Point mutations in a nanobody designed against a ferredoxin domain oxidoreductase

The target was a ferredoxin domain oxidoreductase from Sphingomonadaceae, possibly a single domain of it, with the sequence: MVSIESEVAIITADLEVVLGGTDHNLSWSSAHSLVAVMLQADLTPPFSCLVGKCGACLCTLVEGQVSMDHNEVLDDGDIAEGYVLGCQAKPLTPNVKITFD

The starting nanobody (VHH), numbered sequentially along the chain, was: QVQLVESGGGLVQAEGSLRLSCLVSGDVSIIFAEGWYRQAPGKQREFVARIHKSGNIDYADSVRGRFTISKDNSKKTLYLQMGSLQPEDTAVYYCRLLAFGYYWGQGTQVTVSS

This is the structural model for those sequences.
């Protein structure tokens, strides 16, 4: 659900996400986390705390860039390797590819 | 459910060597990274070495060339071979697992005497 009252710029990305060996193509608004948009599409991404503390939503960024609202799990070397907390991720670029595999 | 148990710490003279082991038990389906961190008295925990799922290996600058991280998947064990040890390497060494969650061991004490 996109809010039209927001002053915050909304970025929309074409998302390719690999889950369980299957490629999914979704439209991903920065109003929603990666996990949220996947759940909206009836996918079953891994998650638990949803607040960036546990790491259950871990995935790998293959293409593009994302931000994370909170991160108490990944250090700089993890981020440099492309690891992302899916429950905190928002798109920064128009094309993003992520794998949970 | 996942547990990490370090072993192999102890007292060693400067220039000596030790090998640390970290046994991973429990149901872990995907491991993104396995690594070692250390904490000296009065200091913050610091990164030492890490193996990524890709096979890439990172070392802290302070240990590069002296320490070697490796793993044996059949034994579910991560290793840290520590050579040319110096008193400033004295710390509690922790293993860390990043795998749909993150996990720490209890630590093993390494003490390097001059």

All structures and effects on binding reported here were computed, and none was measured.

The first mutant, p.Gly101Glu in CDR3, was strongly disfavored by the calculation relative to the starting design. Gly101 had formed a main-chain hydrogen bond with the backbone of target Gly55, whereas the glutamate mutant could not be placed reliably on the target. Such a close approach of two backbones may leave little room for a side chain, or may require a conformation that glycine adopts most easily.

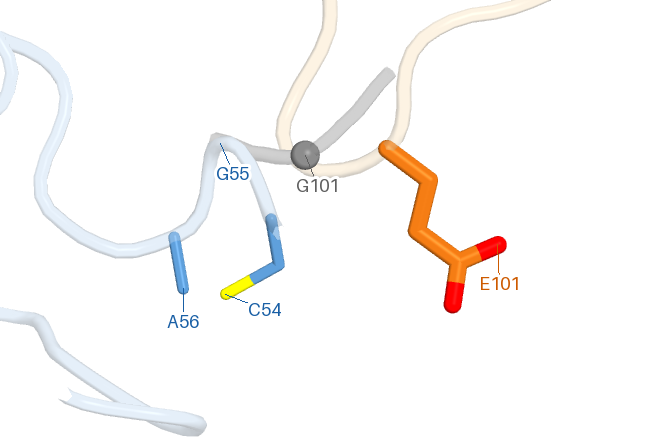
The p.Gly101Glu site near target Cys54, Gly55 and Ala56, with the old side chain in gray, the new one in orange and target residues in blue. The close-ups each come from a single predicted structure, whose polar contacts are dashed; the text goes by what most predictions agree on, which may be fewer bonds.

In CDR2, p.Arg50Ser was predicted to be highly deleterious. Arg50 had made salt bridges with target Asp75 and Asp78 and rested against target Gly77. With serine, no dependable binding mode emerged. A short, uncharged side chain presumably could neither reach the aspartates nor offset their negative charge.

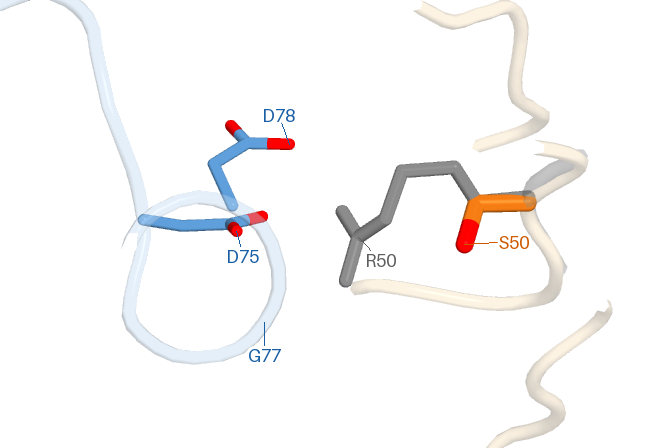
The p.Arg50Ser mutant laid onto the earlier design's pose, with target Asp75, Gly77 and Asp78.

The CDR3 mutation p.Phe100Tyr was predicted to be neutral and was not retained. Binder Phe100 had packed against target Pro46, Ala56 and Leu58. Of these, tyrosine kept only Leu58, but it added a hydrogen bond to the backbone of the target's own Phe100. The new polar contact may have roughly compensated for the lost packing.

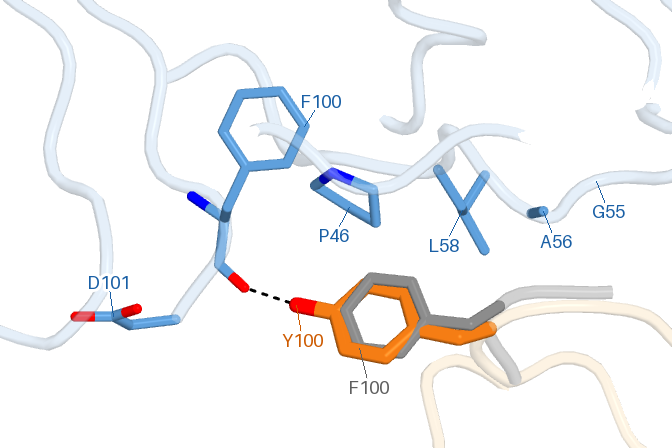
The p.Phe100Tyr site with target Pro46, Ala56, Leu58 and Phe100.

With p.His52Leu in CDR2, the nanobody was far less likely to bind, by the model. His52 had lain against target Glu81 and Tyr83 and hydrogen-bonded to the latter, while the leucine mutant had no well-defined position on the target. Leucine offers comparable bulk but no hydrogen bonding, which suggested that this site depended on the flat, polar imidazole ring.

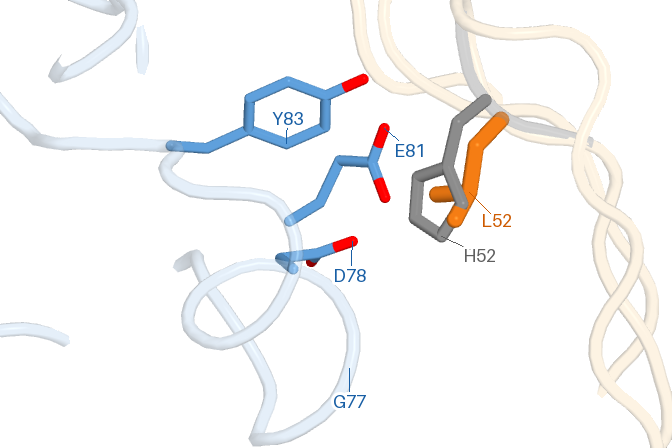
The p.His52Leu site with target Gly77, Asp78, Glu81 and Tyr83.

The mutation p.Arg50Tyr was computed to be very unfavorable. In place of the complex in which arginine paired with target Asp75 and Asp78, the calculation gave only an uncertain arrangement. Since a large aromatic residue fared as poorly as serine, the missing property was more probably positive charge than size.

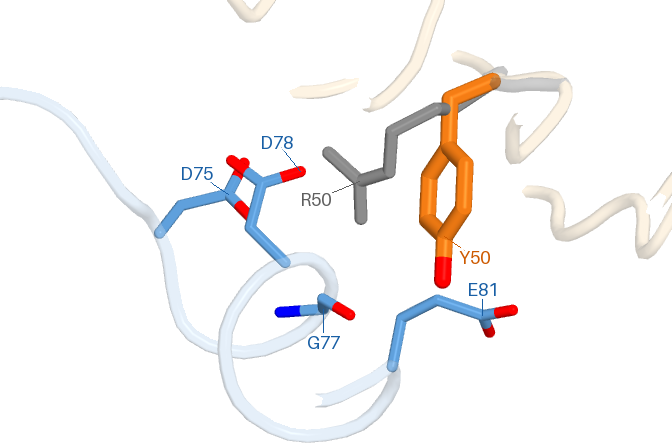
The p.Arg50Tyr mutant laid onto the earlier design's pose, with target Asp75, Gly77, Asp78 and Glu81.

In CDR3, p.Tyr102Phe performed about as well in silico as the starting nanobody, which remained the working design. Like tyrosine, phenylalanine packed against target Cys54 and Val73 and made a main-chain hydrogen bond with the Cys54 backbone. Elsewhere, binder Ile30 lost its contact with target Asp101. Neither that contact nor the tyrosine hydroxyl appeared to contribute much.

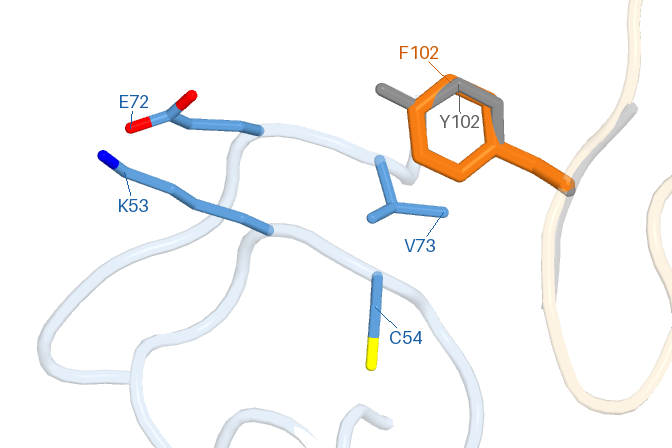
The p.Tyr102Phe site with target Lys53, Cys54, Glu72 and Val73.

The mutation p.Phe100Arg was strongly favored by the calculation and entered the working design. Arginine preserved the packing that phenylalanine had made with target Pro46 and Ala56. It no longer packed against target Leu58, but hydrogen-bonded to the backbone of both that residue and target Phe100. Its advantage probably lay in combining an aliphatic stem, which can lie along a surface, with a guanidinium group that can donate hydrogen bonds to exposed carbonyls. Tyrosine had gained less of this bonding and given up more of the packing.

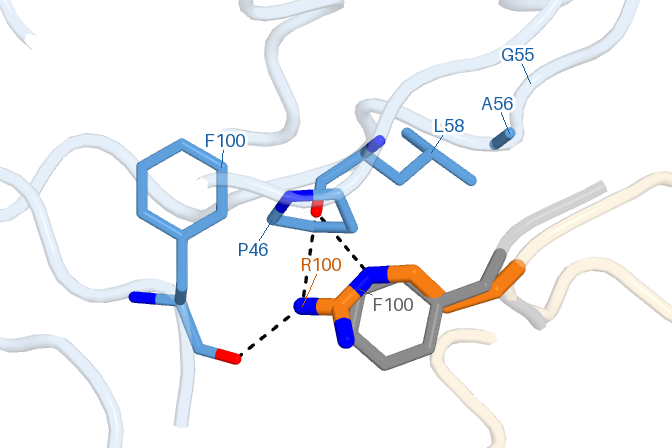
The p.Phe100Arg site with target Pro46, Ala56, Leu58 and Phe100.

On this background, p.Arg50Lys was predicted to be beneficial and was also carried forward. Lysine kept the salt bridges with target Asp75 and Asp78, though not the contact with Gly77. Binder His52 gained packing against target Asp78, as did binder Arg100 against target Leu58. Meanwhile, hydrogen bonds were lost from binder Tyr37 to target Asp75, and from binder Lys53 and Arg96 to the target backbone at Asp101 and Val73, respectively. The result supported a need for positive charge at position 50, but these mixed changes did not clearly explain the preference for lysine.

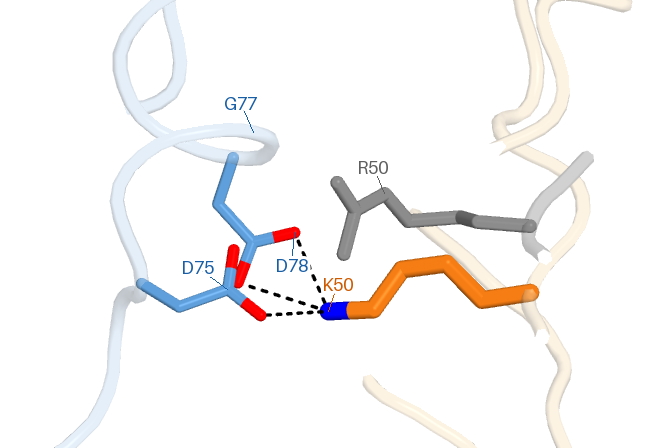
The p.Arg50Lys site with target Asp75, Gly77 and Asp78.

The CDR1 mutant p.Phe32Tyr underperformed the working design in silico. Tyrosine retained the phenylalanine's packing against target Leu58, Cys59 and Tyr83 and its main-chain hydrogen bond to Tyr83. It also added a hydrogen bond to the Leu58 backbone, while binder Arg100 ceased to pack against that residue. The hydroxyl may have crowded the arginine, or cost more to strip of water than its new bond repaid.

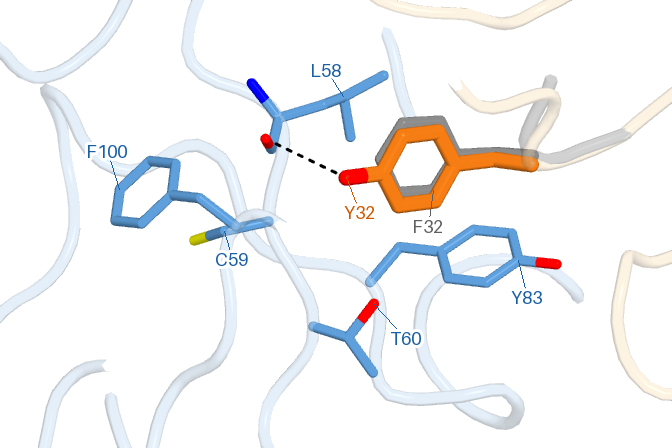
The p.Phe32Tyr site with target Leu58, Cys59, Thr60, Tyr83 and Phe100.

In CDR2, p.Ser54Pro was computed to be highly unfavorable. Ser54 had hydrogen-bonded to target Glu81, whereas proline only grazed Glu81 and Tyr83. Binder His52, Asn56 and Arg100 lost packing against target Asp78, Glu81 and Leu58, respectively, and the return of the hydrogen bonds from binder Tyr37, Lys53 and Arg96 did not compensate. Proline has no hydrogen-bond donor to offer a carboxylate, and its rigid ring may also have distorted the loop.

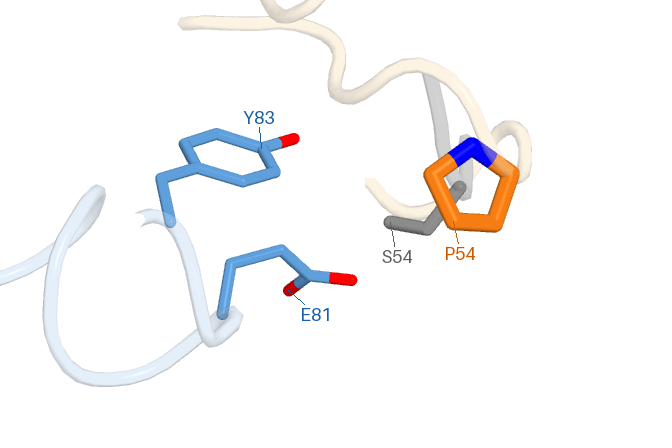
The p.Ser54Pro site with target Glu81 and Tyr83.

The mutation p.Arg96Gly, at the base of CDR3, made binding much less likely, by the model. Arg96 had only marginal contact with target Val73 in the working design, yet without its side chain no reliable complex was obtained. That slight contact did not account for the effect. Arg96 had formed a salt bridge with target Asp78 in the starting design, so its charge may still have mattered near this acidic surface, and glycine may also have loosened the loop.

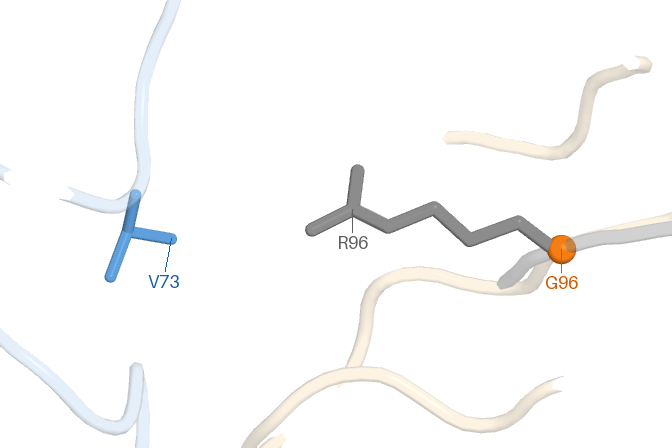
The p.Arg96Gly mutant laid onto the earlier design's pose, with target Val73.

The p.Tyr102Leu mutant outperformed the working design in silico and replaced it. In that background Tyr102 had packed against target Cys54, whereas leucine lay against target Val73. Hydrogen bonds re-formed from binder Tyr37 to target Asp75 and from binder Lys53 and Arg96 to the target backbone, while binder His52, Asn56 and Arg100 lost some packing. The same secondary changes had accompanied p.Ser54Pro, so they were unlikely to explain the gain alone. A better fit of the branched aliphatic side chain against valine was a plausible cause.

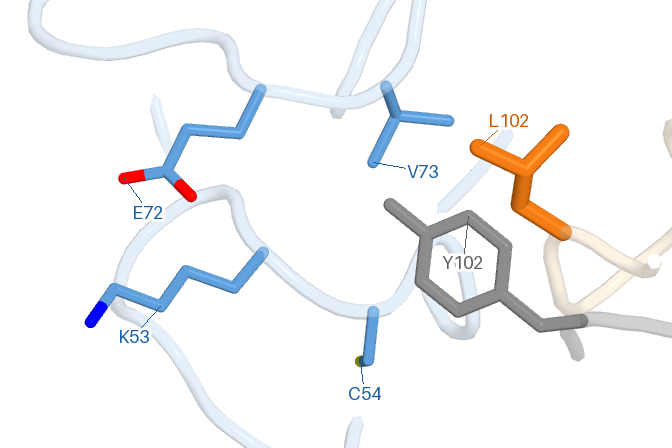
The p.Tyr102Leu site with target Lys53, Cys54, Glu72 and Val73.

Next, p.Arg100Leu was disfavored by the calculation. Leucine packed against target Ala56 and Leu58, but lacked the arginine's contact with target Pro46 and its hydrogen bonds to the backbone of target Leu58 and Phe100. As with the original phenylalanine, a purely nonpolar side chain seemed to use only part of what this site offered.

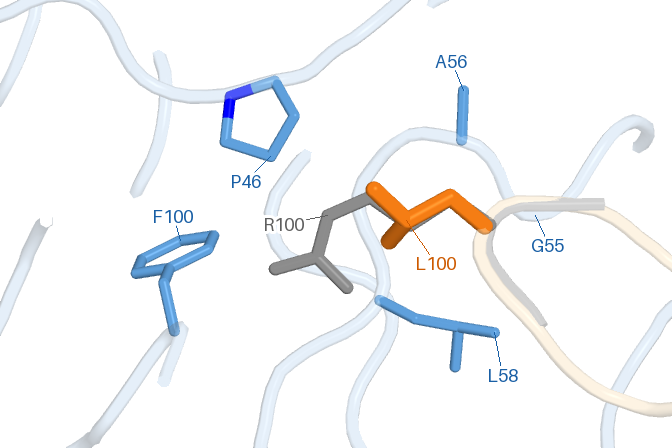
The p.Arg100Leu site with target Pro46, Ala56, Leu58 and Phe100.

The CDR1 mutation p.Ile30Asp was computed to be neutral and was not adopted. Ile30 had only brushed target Phe100 and Asp101, and aspartate made no persistent contact. Binder Asn56 gained packing against target Glu81, and binder Arg100 gained a hydrogen bond to the backbone of target Ala56, without net benefit. Tolerance of so different a side chain suggested that position 30 was peripheral.

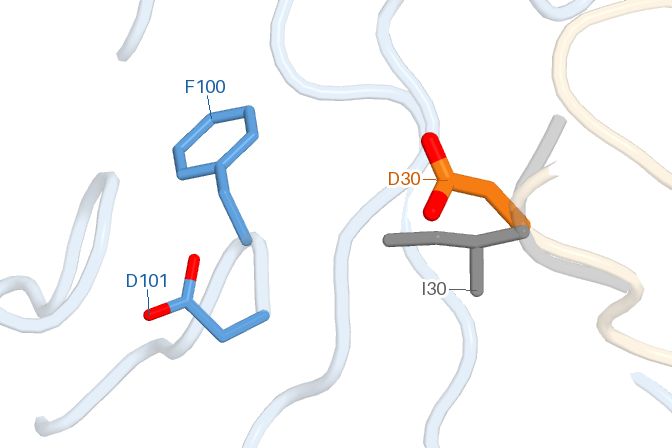
The p.Ile30Asp site with target Phe100 and Asp101.

At the end of CDR2, p.Asp58Tyr was predicted to be deleterious. Neither residue engaged the target closely, with aspartate skimming target Gly77 and tyrosine skimming target Glu81. However, binder His52 exchanged its hydrogen bond to target Tyr83 for bonds to target Asp78 and Glu81. The penalty may therefore have been indirect, with the larger ring disturbing how the histidine sat.

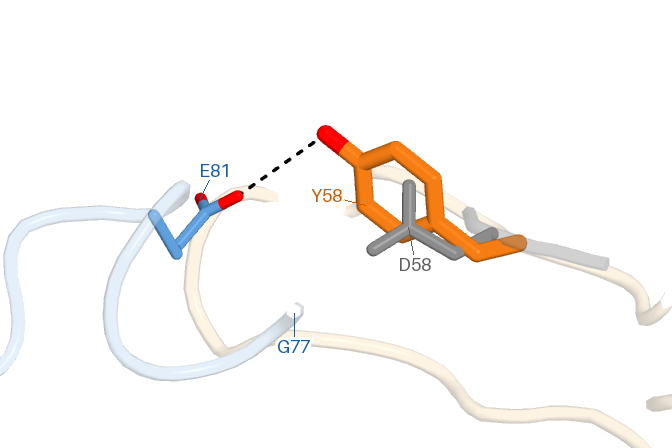
The p.Asp58Tyr site with target Gly77 and Glu81.

The CDR1 mutant p.Ala33Leu underperformed in silico by a wide margin. Ala33 had made only light contact with target Asp78 and Tyr83. Leucine packed against both, but binder Leu98 lost its packing against target Leu74, Asp78 and Tyr83. The added bulk apparently competed with Leu98 for the same surface, so a local gain in contact came at the expense of a better-placed neighbor.

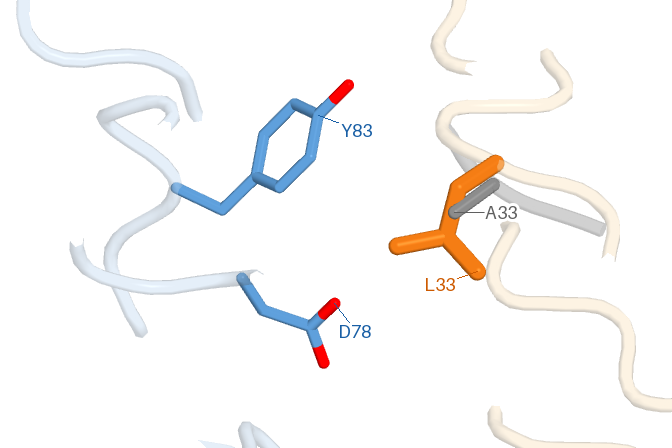
The p.Ala33Leu site with target Asp78 and Tyr83.

The charge reversal p.Arg100Glu was computed to be unfavorable. Arginine's packing against target Pro46 and Ala56 and its hydrogen bonds to the target backbone gave way to glancing contacts with target Gly55 and Ala56. A carboxylate cannot donate hydrogen bonds to carbonyls, which was consistent with a preference here for a long side chain ending in donor groups.

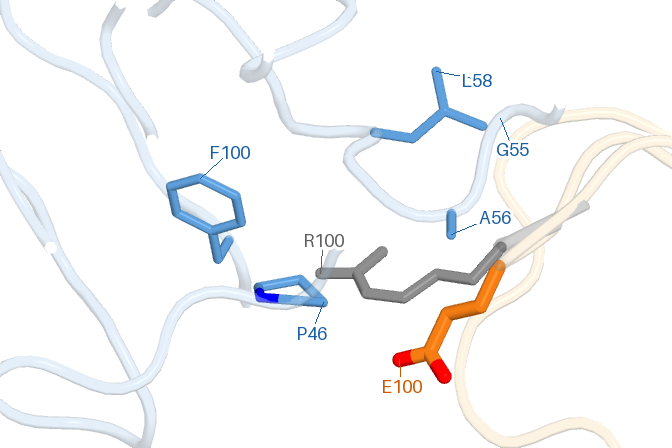
The p.Arg100Glu site with target Pro46, Gly55, Ala56, Leu58 and Phe100.

With p.Lys50Val, the nanobody was far less likely to bind, by the model. The lysine's salt bridges with target Asp75 and Asp78 disappeared, valine made no stable contact in their place, and binder Arg100 lost its packing against target Ala56. Together with the serine and tyrosine mutants, this pointed to charge pairing as the main role of position 50.

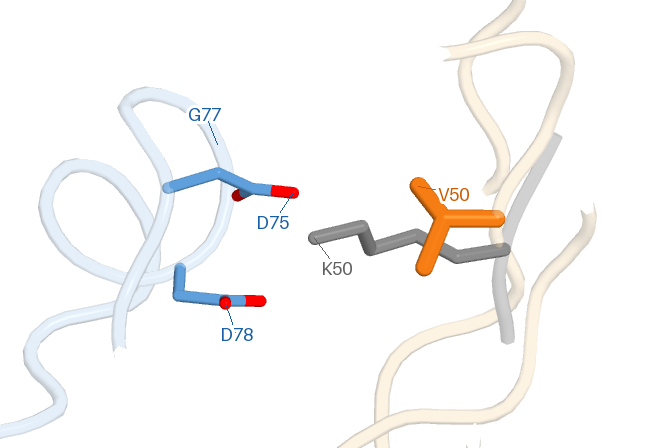
The p.Lys50Val site with target Asp75, Gly77 and Asp78.

The best design overall carried p.Arg50Lys, p.Phe100Arg and p.Tyr102Leu. It was strongly favored by the calculation over the starting nanobody, and its interface was predicted with confidence.

Its sequence was: QVQLVESGGGLVQAEGSLRLSCLVSGDVSIIFAEGWYRQAPGKQREFVAKIHKSGNIDYADSVRGRFTISKDNSKKTLYLQMGSLQPEDTAVYYCRLLARGLYWGQGTQVTVSS

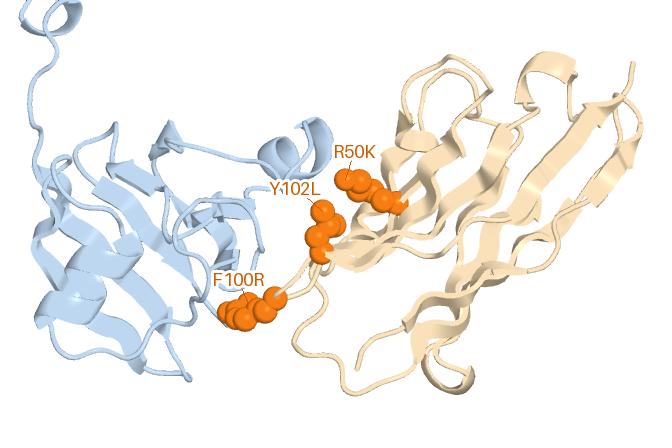
The whole final complex, with the target in pale blue, the binder in pale orange and the side chains that differ from the start as orange spheres.

Taken together, the predictions favored a binder that met the target's acidic residues with positive charge and hydrogen-bond donors. Binder position 50 needed a cation facing target Asp75 and Asp78, preferably lysine, and binder Arg96 also paired with Asp78. Binder His52 supplied a polar ring against target Glu81 and Tyr83, and Ser54 a small donor for Glu81. Binder Tyr37, Lys53 and Asn56 added hydrogen bonds, although they were never mutated.

On the neighboring surface, the predictions favored nonpolar packing by binder Phe32 and the unmutated Leu98 around target Leu58 and Tyr83, and leucine at binder position 102 against target Val73. At binder position 100 they preferred arginine, which both packed against the target and hydrogen-bonded to its backbone. They argued against uncharged residues at binder position 50, glycine at 96, leucine at 52, proline at 54, tyrosine at 32 or 58, and the larger side chains tried in place of Ala33 and Gly101. An added contact was not enough to improve predicted binding, particularly where it came at a neighboring residue's expense.